Client: How does a binder hold on to a helix where charged side chains, many of them glutamates, surround a few hydrophobic ones? Covering charges costs them their contact with water. My target is the methylated-DNA--protein-cysteine methyltransferase of Nitratiruptoraceae, and my design is a 91-residue minibinder.

The target sequence: MYSGYYVSPIGIIEIVTNEQNLIHIHFVYEQNEEKINELILESKEWLRNYFSKKIVSFPVPLVKAKRDFSQRVREIVQKIPFGTCLTYQEVAMRSGNEKAAQAVGQIMKHNPYAIIVPCHRVISKQGIGGYNGGIEIKKKLLEFEGCGLINL

The starting binder: SLSPEEIVHLEALNAIAISFVYLKRIRLYRTEGDKEARVTAEEFKELLDKIKKVLKKLKKFPALKNQYEDLDEYYRFLKKEKKKAKKEEAQ

Backbone model:
Amino acid sequence: MYSGYYVSPIGIIEIVTNEQNLIHIHFVYEQNEEKINELILESKEWLRNYFSKKIVSFPVPLVKAKRDFSQRVREIVQKIPFGTCLTYQEVAMRSGNEKAAQAVGQIMKHNPYAIIVPCHRVISKQGIGGYNGGIEIKKKLLEFEGCGLINL
Amino acid sequence: SLSPEEIVHLEALNAIAISFVYLKRIRLYRTEGDKEARVTAEEFKELLDKIKKVLKKLKKFPALKNQYEDLDEYYRFLKKEKKKAKKEEAQ
Repeated sequence: MYSGYYVSPIGIIEIVTNEQNLIHIHFVYEQNEEKINELILESKEWLRNYFSKKIVSFPVPLVKAKRDFSQRVREIVQKIPFGTCLTYQEVAMRSGNEKAAQAVGQIMKHNPYAIIVPCHRVISKQGIGGYNGGIEIKKKLLEFEGCGLINL
Repeated sequence: SLSPEEIVHLEALNAIAISFVYLKRIRLYRTEGDKEARVTAEEFKELLDKIKKVLKKLKKFPALKNQYEDLDEYYRFLKKEKKKAKKEEAQ
């Protein structure tokens, strides 16, 4: 396992890879010792581009979700453009199961890939909704992206 | 006409961009078995020599601290990769 840390304007981001794939990327409260490989460095550069508002494809392979529905939801969420939001129900409808909004919420809660799979862009009709890294980080990401739905 | 700081900034961006081409080649070689992507010890040396010159210039410009830190991290990693390539070529 390899690990690296990126200090962003919003918080510290931990990146973990094996030799072939990104394992997770998420916000943390403290840095630990790094073990760097080429995947960590590619991931750090992608984050630098993101925080410079330069939208490019993520270059490191992700581990596919184990369930087909979870993978389908992830792919829908990955297509949500920078600065745009969908509701949990809208994601569920696009997945082919409009009744699955709560399942979409659980998939987003367990999302291992902050920012790259932009679950912060998935909100409730009543407000911002939850986020794996905490609601404050979700607010900061949406404000950074210029989403106008930050009324909590 | 560009200031000395602006010239060094462009040199740093170019060195960073070339470093990512090499990082991608390393990944392709190791994870996809793309033998054509392999970076040689000589190619690493040429890049490392370029990076070292740019790092020396970057120290003069505090506004470019982020570029210095990024490029220094890539330098340290690529230096380790050069040692691996040199060892492999000796076999």

Consultant: That cost has to be repaid by favorable contacts. All the structures and binding effects we discuss are computed predictions, and none is a measurement.

Client: Start in the binder's first helix. Briefly: A17K and binding?

Consultant: The starting design has no reliable pose, so the partners of A17 are unknown. The replacement impairs predicted binding. It swaps a methyl group for a long, positive side chain, but this variant cannot be placed either, so the cause is unclear.

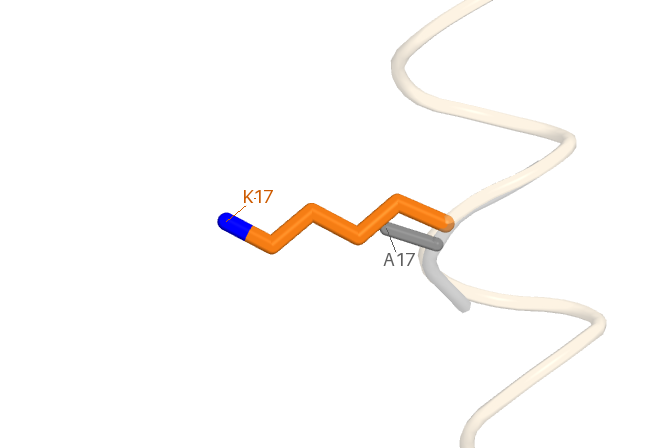
A17K, with the old side chain gray and the new one orange; target residues, otherwise blue, are too distant to be drawn. These views use one predicted model apiece and draw its polar contacts as dashes; the description keeps to bonds found in a majority of the models.

Client: Is the interaction likely to be reinforced by I26K, in the same helix?

Consultant: No, likely undermined. A branched hydrophobic residue becomes charged, but with neither version docked convincingly, no contact explains the loss.

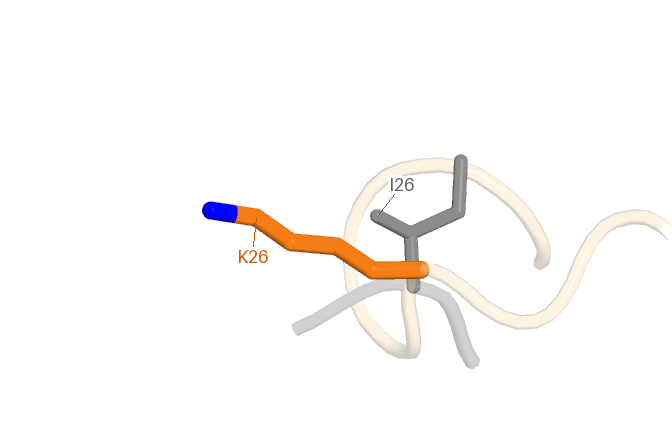
I26K, with the old binder laid onto the new pose and no target residue near enough to draw.

Client: Say what K24H, also in the first helix, does to the interaction.

Consultant: It loosens the modelled interaction. Histidine is shorter than lysine and mostly neutral, so losing a positive charge may matter against this acidic site, though the pose remains uncertain.

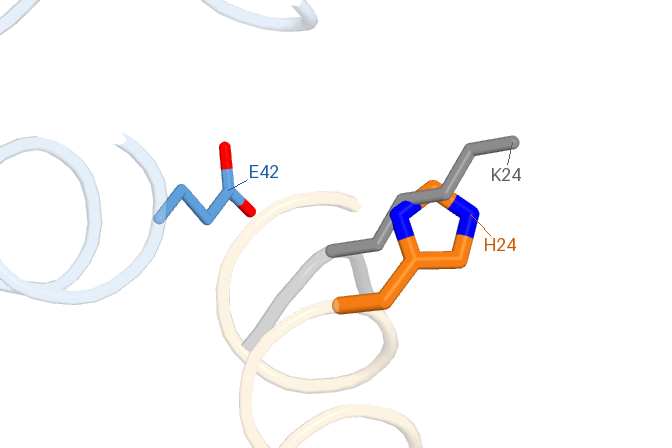
K24H, shown with target E42.

Client: Would the R30V variant, further along that helix, hurt the binder's grip?

Consultant: Yes, it is expected to weaken binding. Valine removes a positive charge and suits helices less well. Either could contribute, but there is no dependable pose to check.

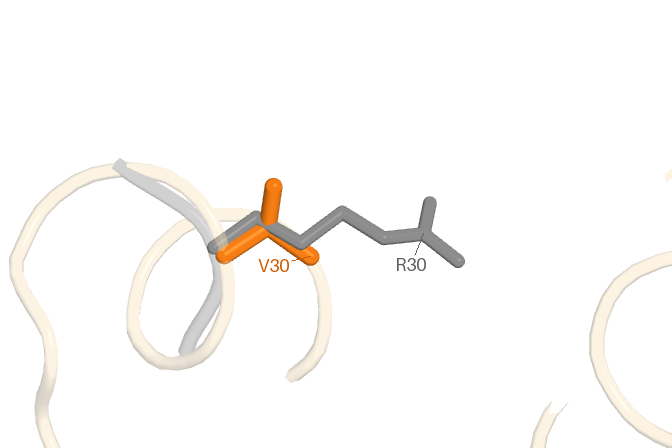
R30V, with the old binder laid onto the new pose and no target residue within drawing range.

Client: What consequence does F20W, midway along that helix, have for binding?

Consultant: Predicted binding becomes weaker. The larger ring may be harder to fit, although contacts are uncertain before and after. The starting sequence remains the best design so far.

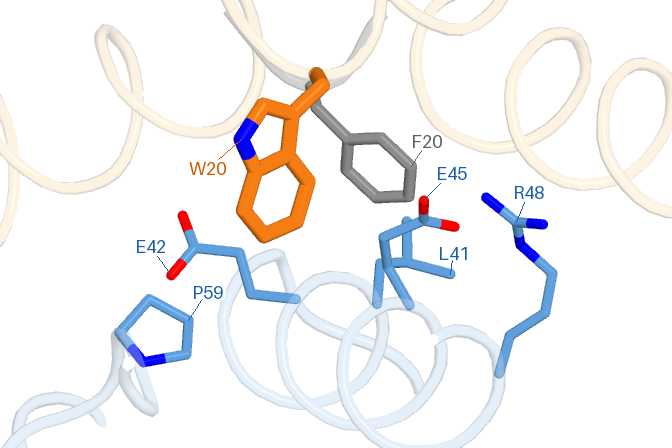
F20W, shown with target L41, E42, E45, R48 and P59.

Client: Binder L13, in the first helix, has no known partners either. Briefly: L13E and binding?

Consultant: It improves predicted binding. E13 forms a salt bridge with target R48, and that charge pair plausibly helps settle the binder in one position. L13E is carried forward.

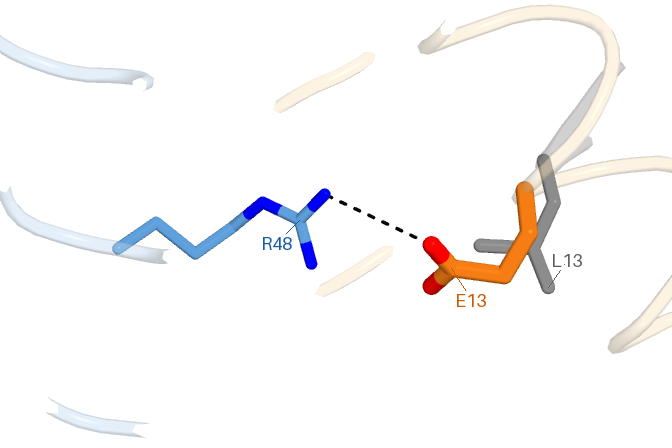
L13E, shown with target R48.

Client: One turn along, binder I16 only grazes target E45 and R48. Is the interaction likely to be reinforced by I16F?

Consultant: Yes, likely reinforced, and greatly. F16 rests against both residues, probably because its broad ring reaches the hydrocarbon stems of their side chains. Elsewhere, binder L23 now meets target E42, binder R30 meets target E38, and binder Y74 hydrogen-bonds to the backbone of target E45. I16F joins L13E in the best design so far.

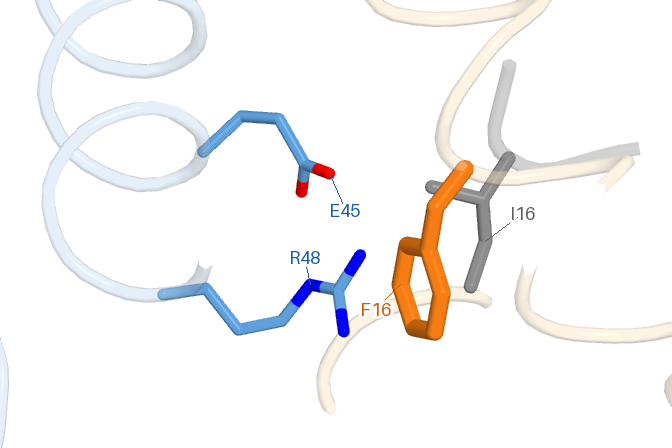
I16F, shown with target E45 and R48.

Client: In the binder's third helix, F77 lies against target N37, E38 and L41. Say what F77L does to the interaction.

Consultant: It loosens the predicted interaction severely, leaving no reliable pose. Leucine is still hydrophobic, so the ring's size and shape seem to be what count.

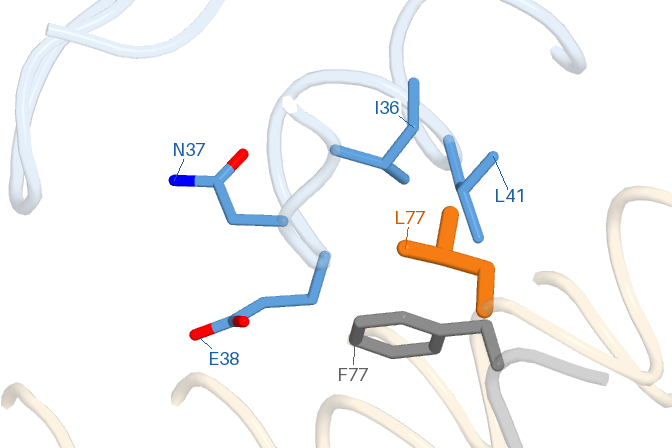
F77L laid onto the earlier design's pose, with target I36, N37, E38 and L41.

Client: Binder Y74, in that same helix, touches target L41 and E45, hydrogen-bonding to the glutamate's side chain and backbone. Would Y74L hurt the grip?

Consultant: Yes, it would sharply weaken modelled binding. L74 keeps target L41 but loses both the packing and the hydrogen bonds with E45. Leucine probably cannot span the two residues.

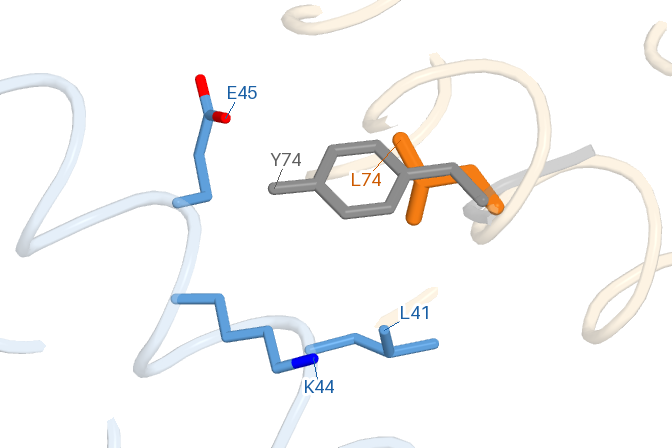
Y74L, shown with target L41, K44 and E45.

Client: Binder T31, late in the first helix, sits against Q20 in a target loop. What consequence does T31Y have?

Consultant: Computed binding becomes much weaker. Y31 reaches target E19 as well as Q20, but binder R30 stops packing against target E38. The bulky ring may gain its contact by displacing a more useful one.

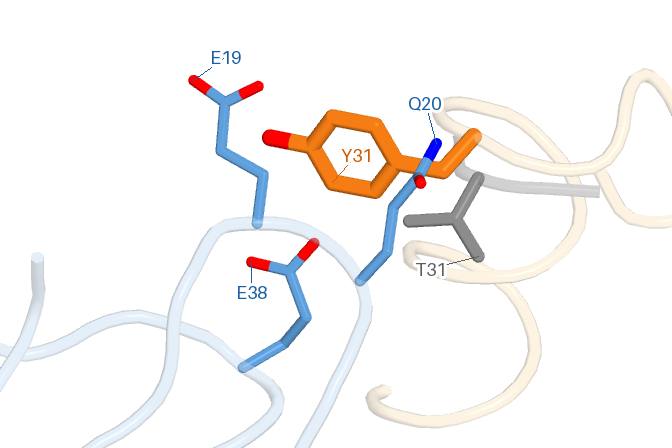
T31Y, shown with target E19, Q20 and E38.

Client: Binder L23, in the first helix, nestles among target E38, L41 and E42. Briefly: L23H and binding?

Consultant: It badly impairs predicted binding, and the pose becomes uncertain. A polar ring is probably a poor match for the target's leucine and glutamate stems.

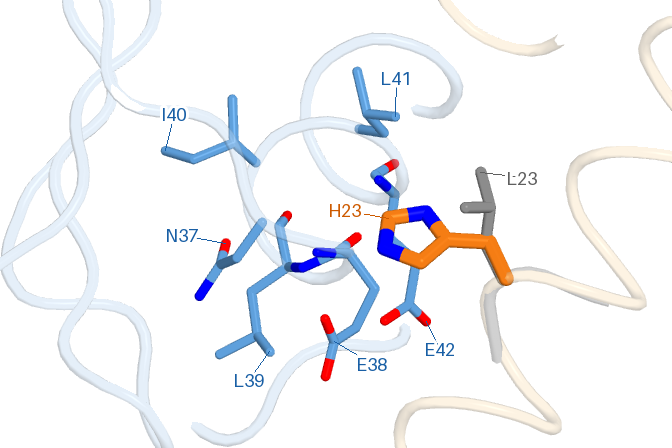
L23H laid onto the earlier design's pose, with target residues N37 through E42.

Client: Back to binder Y74, with its packing against target L41 and E45 and its hydrogen bonds to E45. Is the interaction likely to be reinforced by Y74F?

Consultant: Yes, likely reinforced. F74 gives up the hydrogen bonds but still covers both residues, which suggests that the ring matters and the hydroxyl does not repay the cost of leaving water. Binder E81 also no longer sits near the like charge of target E38, but Y74L shares that relief, so it cannot be the whole explanation. Y74F is kept alongside L13E and I16F.

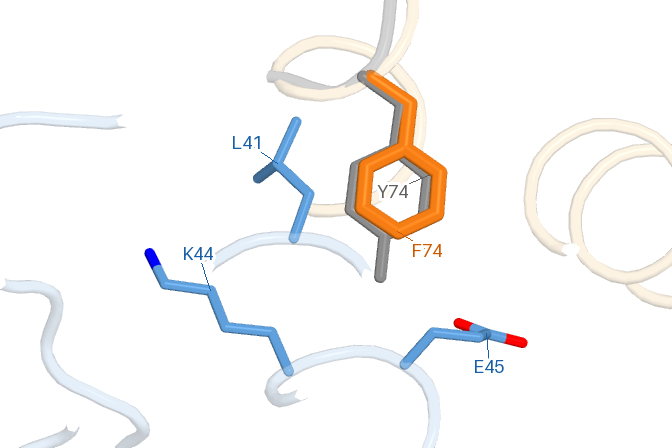
Y74F, shown with target L41, K44 and E45.

Client: Binder L23 still touches target E38, L41 and E42. Say what L23F does to the interaction.

Consultant: It loosens the modelled interaction greatly. F23 keeps those neighbors, but binder F16, I26 and R27 lose their packing against target R48, E38 and E42, respectively. Binder Q67 now touches target R48, and binder D70 forms a salt bridge with that arginine while approaching the like charge of target E45. The larger ring seems to shift the whole interface.

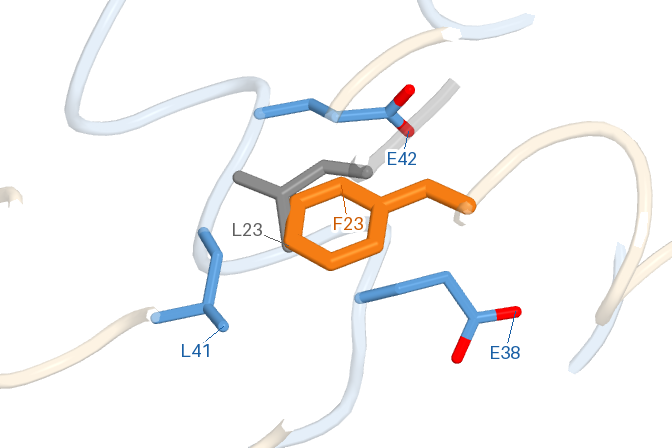
L23F, shown with target E38, L41 and E42.

Client: With F74 now in the binder and L23 among the same neighbors, would L23H hurt the grip?

Consultant: Yes, predicted binding is again far weaker, with no trustworthy pose. Taken with L23F, this suggests the position needs both a nonpolar side chain and leucine's size.

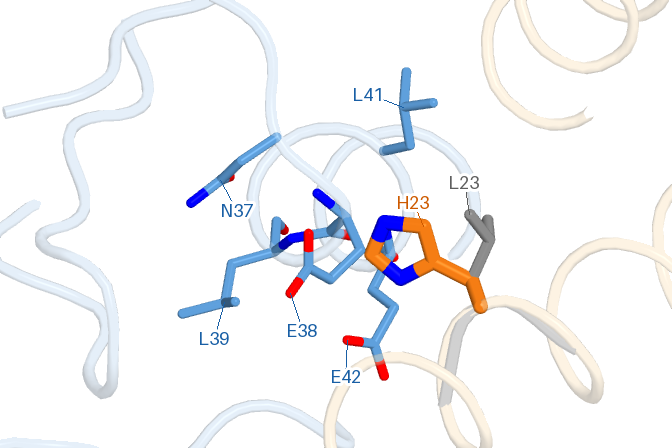
L23H laid onto the earlier design's pose, with target N37, E38, L39, L41 and E42.

Client: Binder F16 lies across target E45 and R48. What consequence does F16Q have?

Consultant: Binding is expected to become much weaker. Q16 hydrogen-bonds to target E45 but loses the packing, and binder E81 again approaches the like charge of target E38. The polar contact apparently cannot replace the ring's surface.

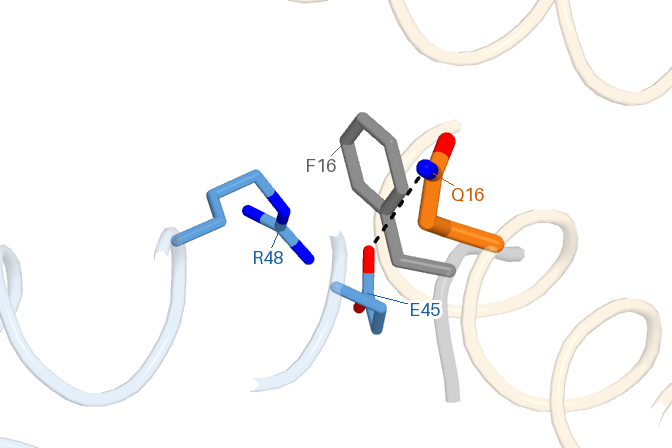
F16Q, shown with target E45 and R48.

Client: Binder K24 only brushes target E42. Briefly: K24E and binding?

Consultant: It strongly impairs computed binding, and the binder can no longer be placed reliably. So slight a contact hardly explains that. Longer-range repulsion from the target's glutamates may, which would fit the loss on removing the positive charge in K24H.

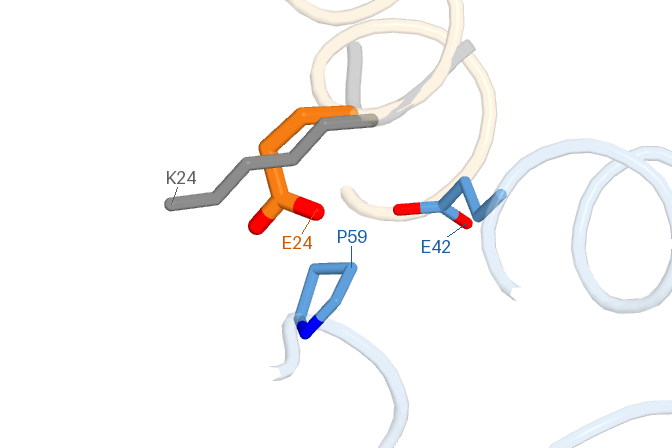
K24E laid onto the earlier design's pose, with target E42 and P59.

Client: Return to binder F16, against target E45 and R48. Is the interaction likely to be reinforced by F16Y?

Consultant: No, likely undermined, and by a lot. Y16 holds target R48 but loses E45. The added hydroxyl may force the ring into a less favorable position.

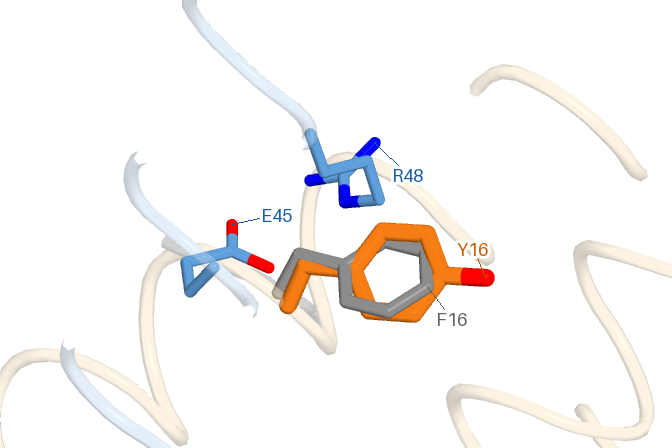
F16Y, shown with target E45 and R48.

Client: Binder R27, in the first helix, touches target L39, E42 and P61, with a salt bridge to E42 and a hydrogen bond to the target backbone at P59. Say what R27K does.

Consultant: It loosens the predicted interaction drastically, and no dependable pose remains. Lysine keeps the charge, so arginine's flat, branched end is probably needed to link the target's helix and loop.

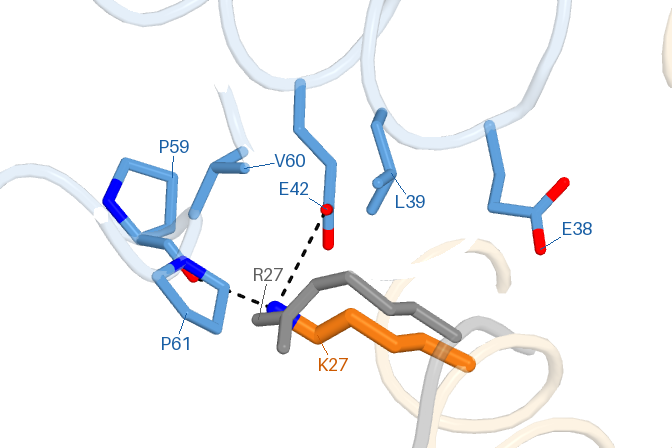
R27K, shown with target E38, L39, E42, P59, V60 and P61.

Client: Which design comes out best overall?

Consultant: The one carrying L13E, I16F and Y74F. It has a confidently modelled interface and is predicted to bind far better than the start.

Its sequence: SLSPEEIVHLEAENAFAISFVYLKRIRLYRTEGDKEARVTAEEFKELLDKIKKVLKKLKKFPALKNQYEDLDEFYRFLKKEKKKAKKEEAQ

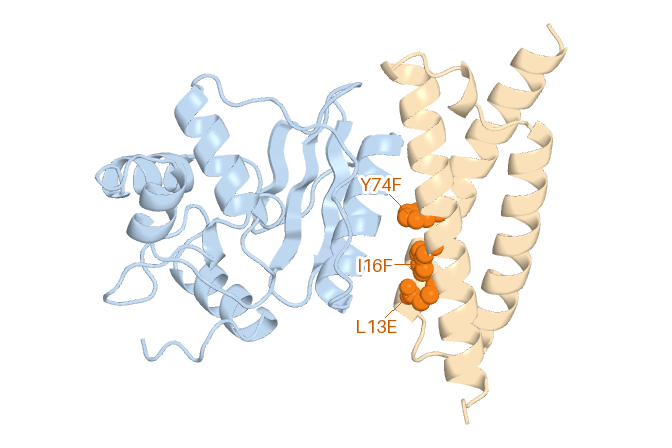
The whole final complex, with the target pale blue, the binder pale orange and the side chains that differ from the start as orange spheres.

Client: So what does this target want from a binder?

Consultant: The predictions favor nonpolar side chains laid over target L41 and the stems of its charged neighbors. On the binder, that means phenylalanine at 16, 74 and 77, and leucine at 23. Binder F20 extends the patch over target E42, E45, W46 and P59, and binder I26 rests on target E38.

Around that patch they favor complementary charges: binder E13 with target R48, and binder R27 with target E42 and the nearby loop backbone. Binder R30 and E73 also form salt bridges, with target E38 and K44 respectively, though no variant tests E73.

On the binder, the predictions argue against polar groups at 16 and 23, a hydroxyl at 74, extra bulk at 23 or 31, leucine at 74 or 77, a negative charge at 24, and lysine at 27. At 16 and 74, they favor covering target E45 with a plain aromatic ring over offering it a hydrogen bond.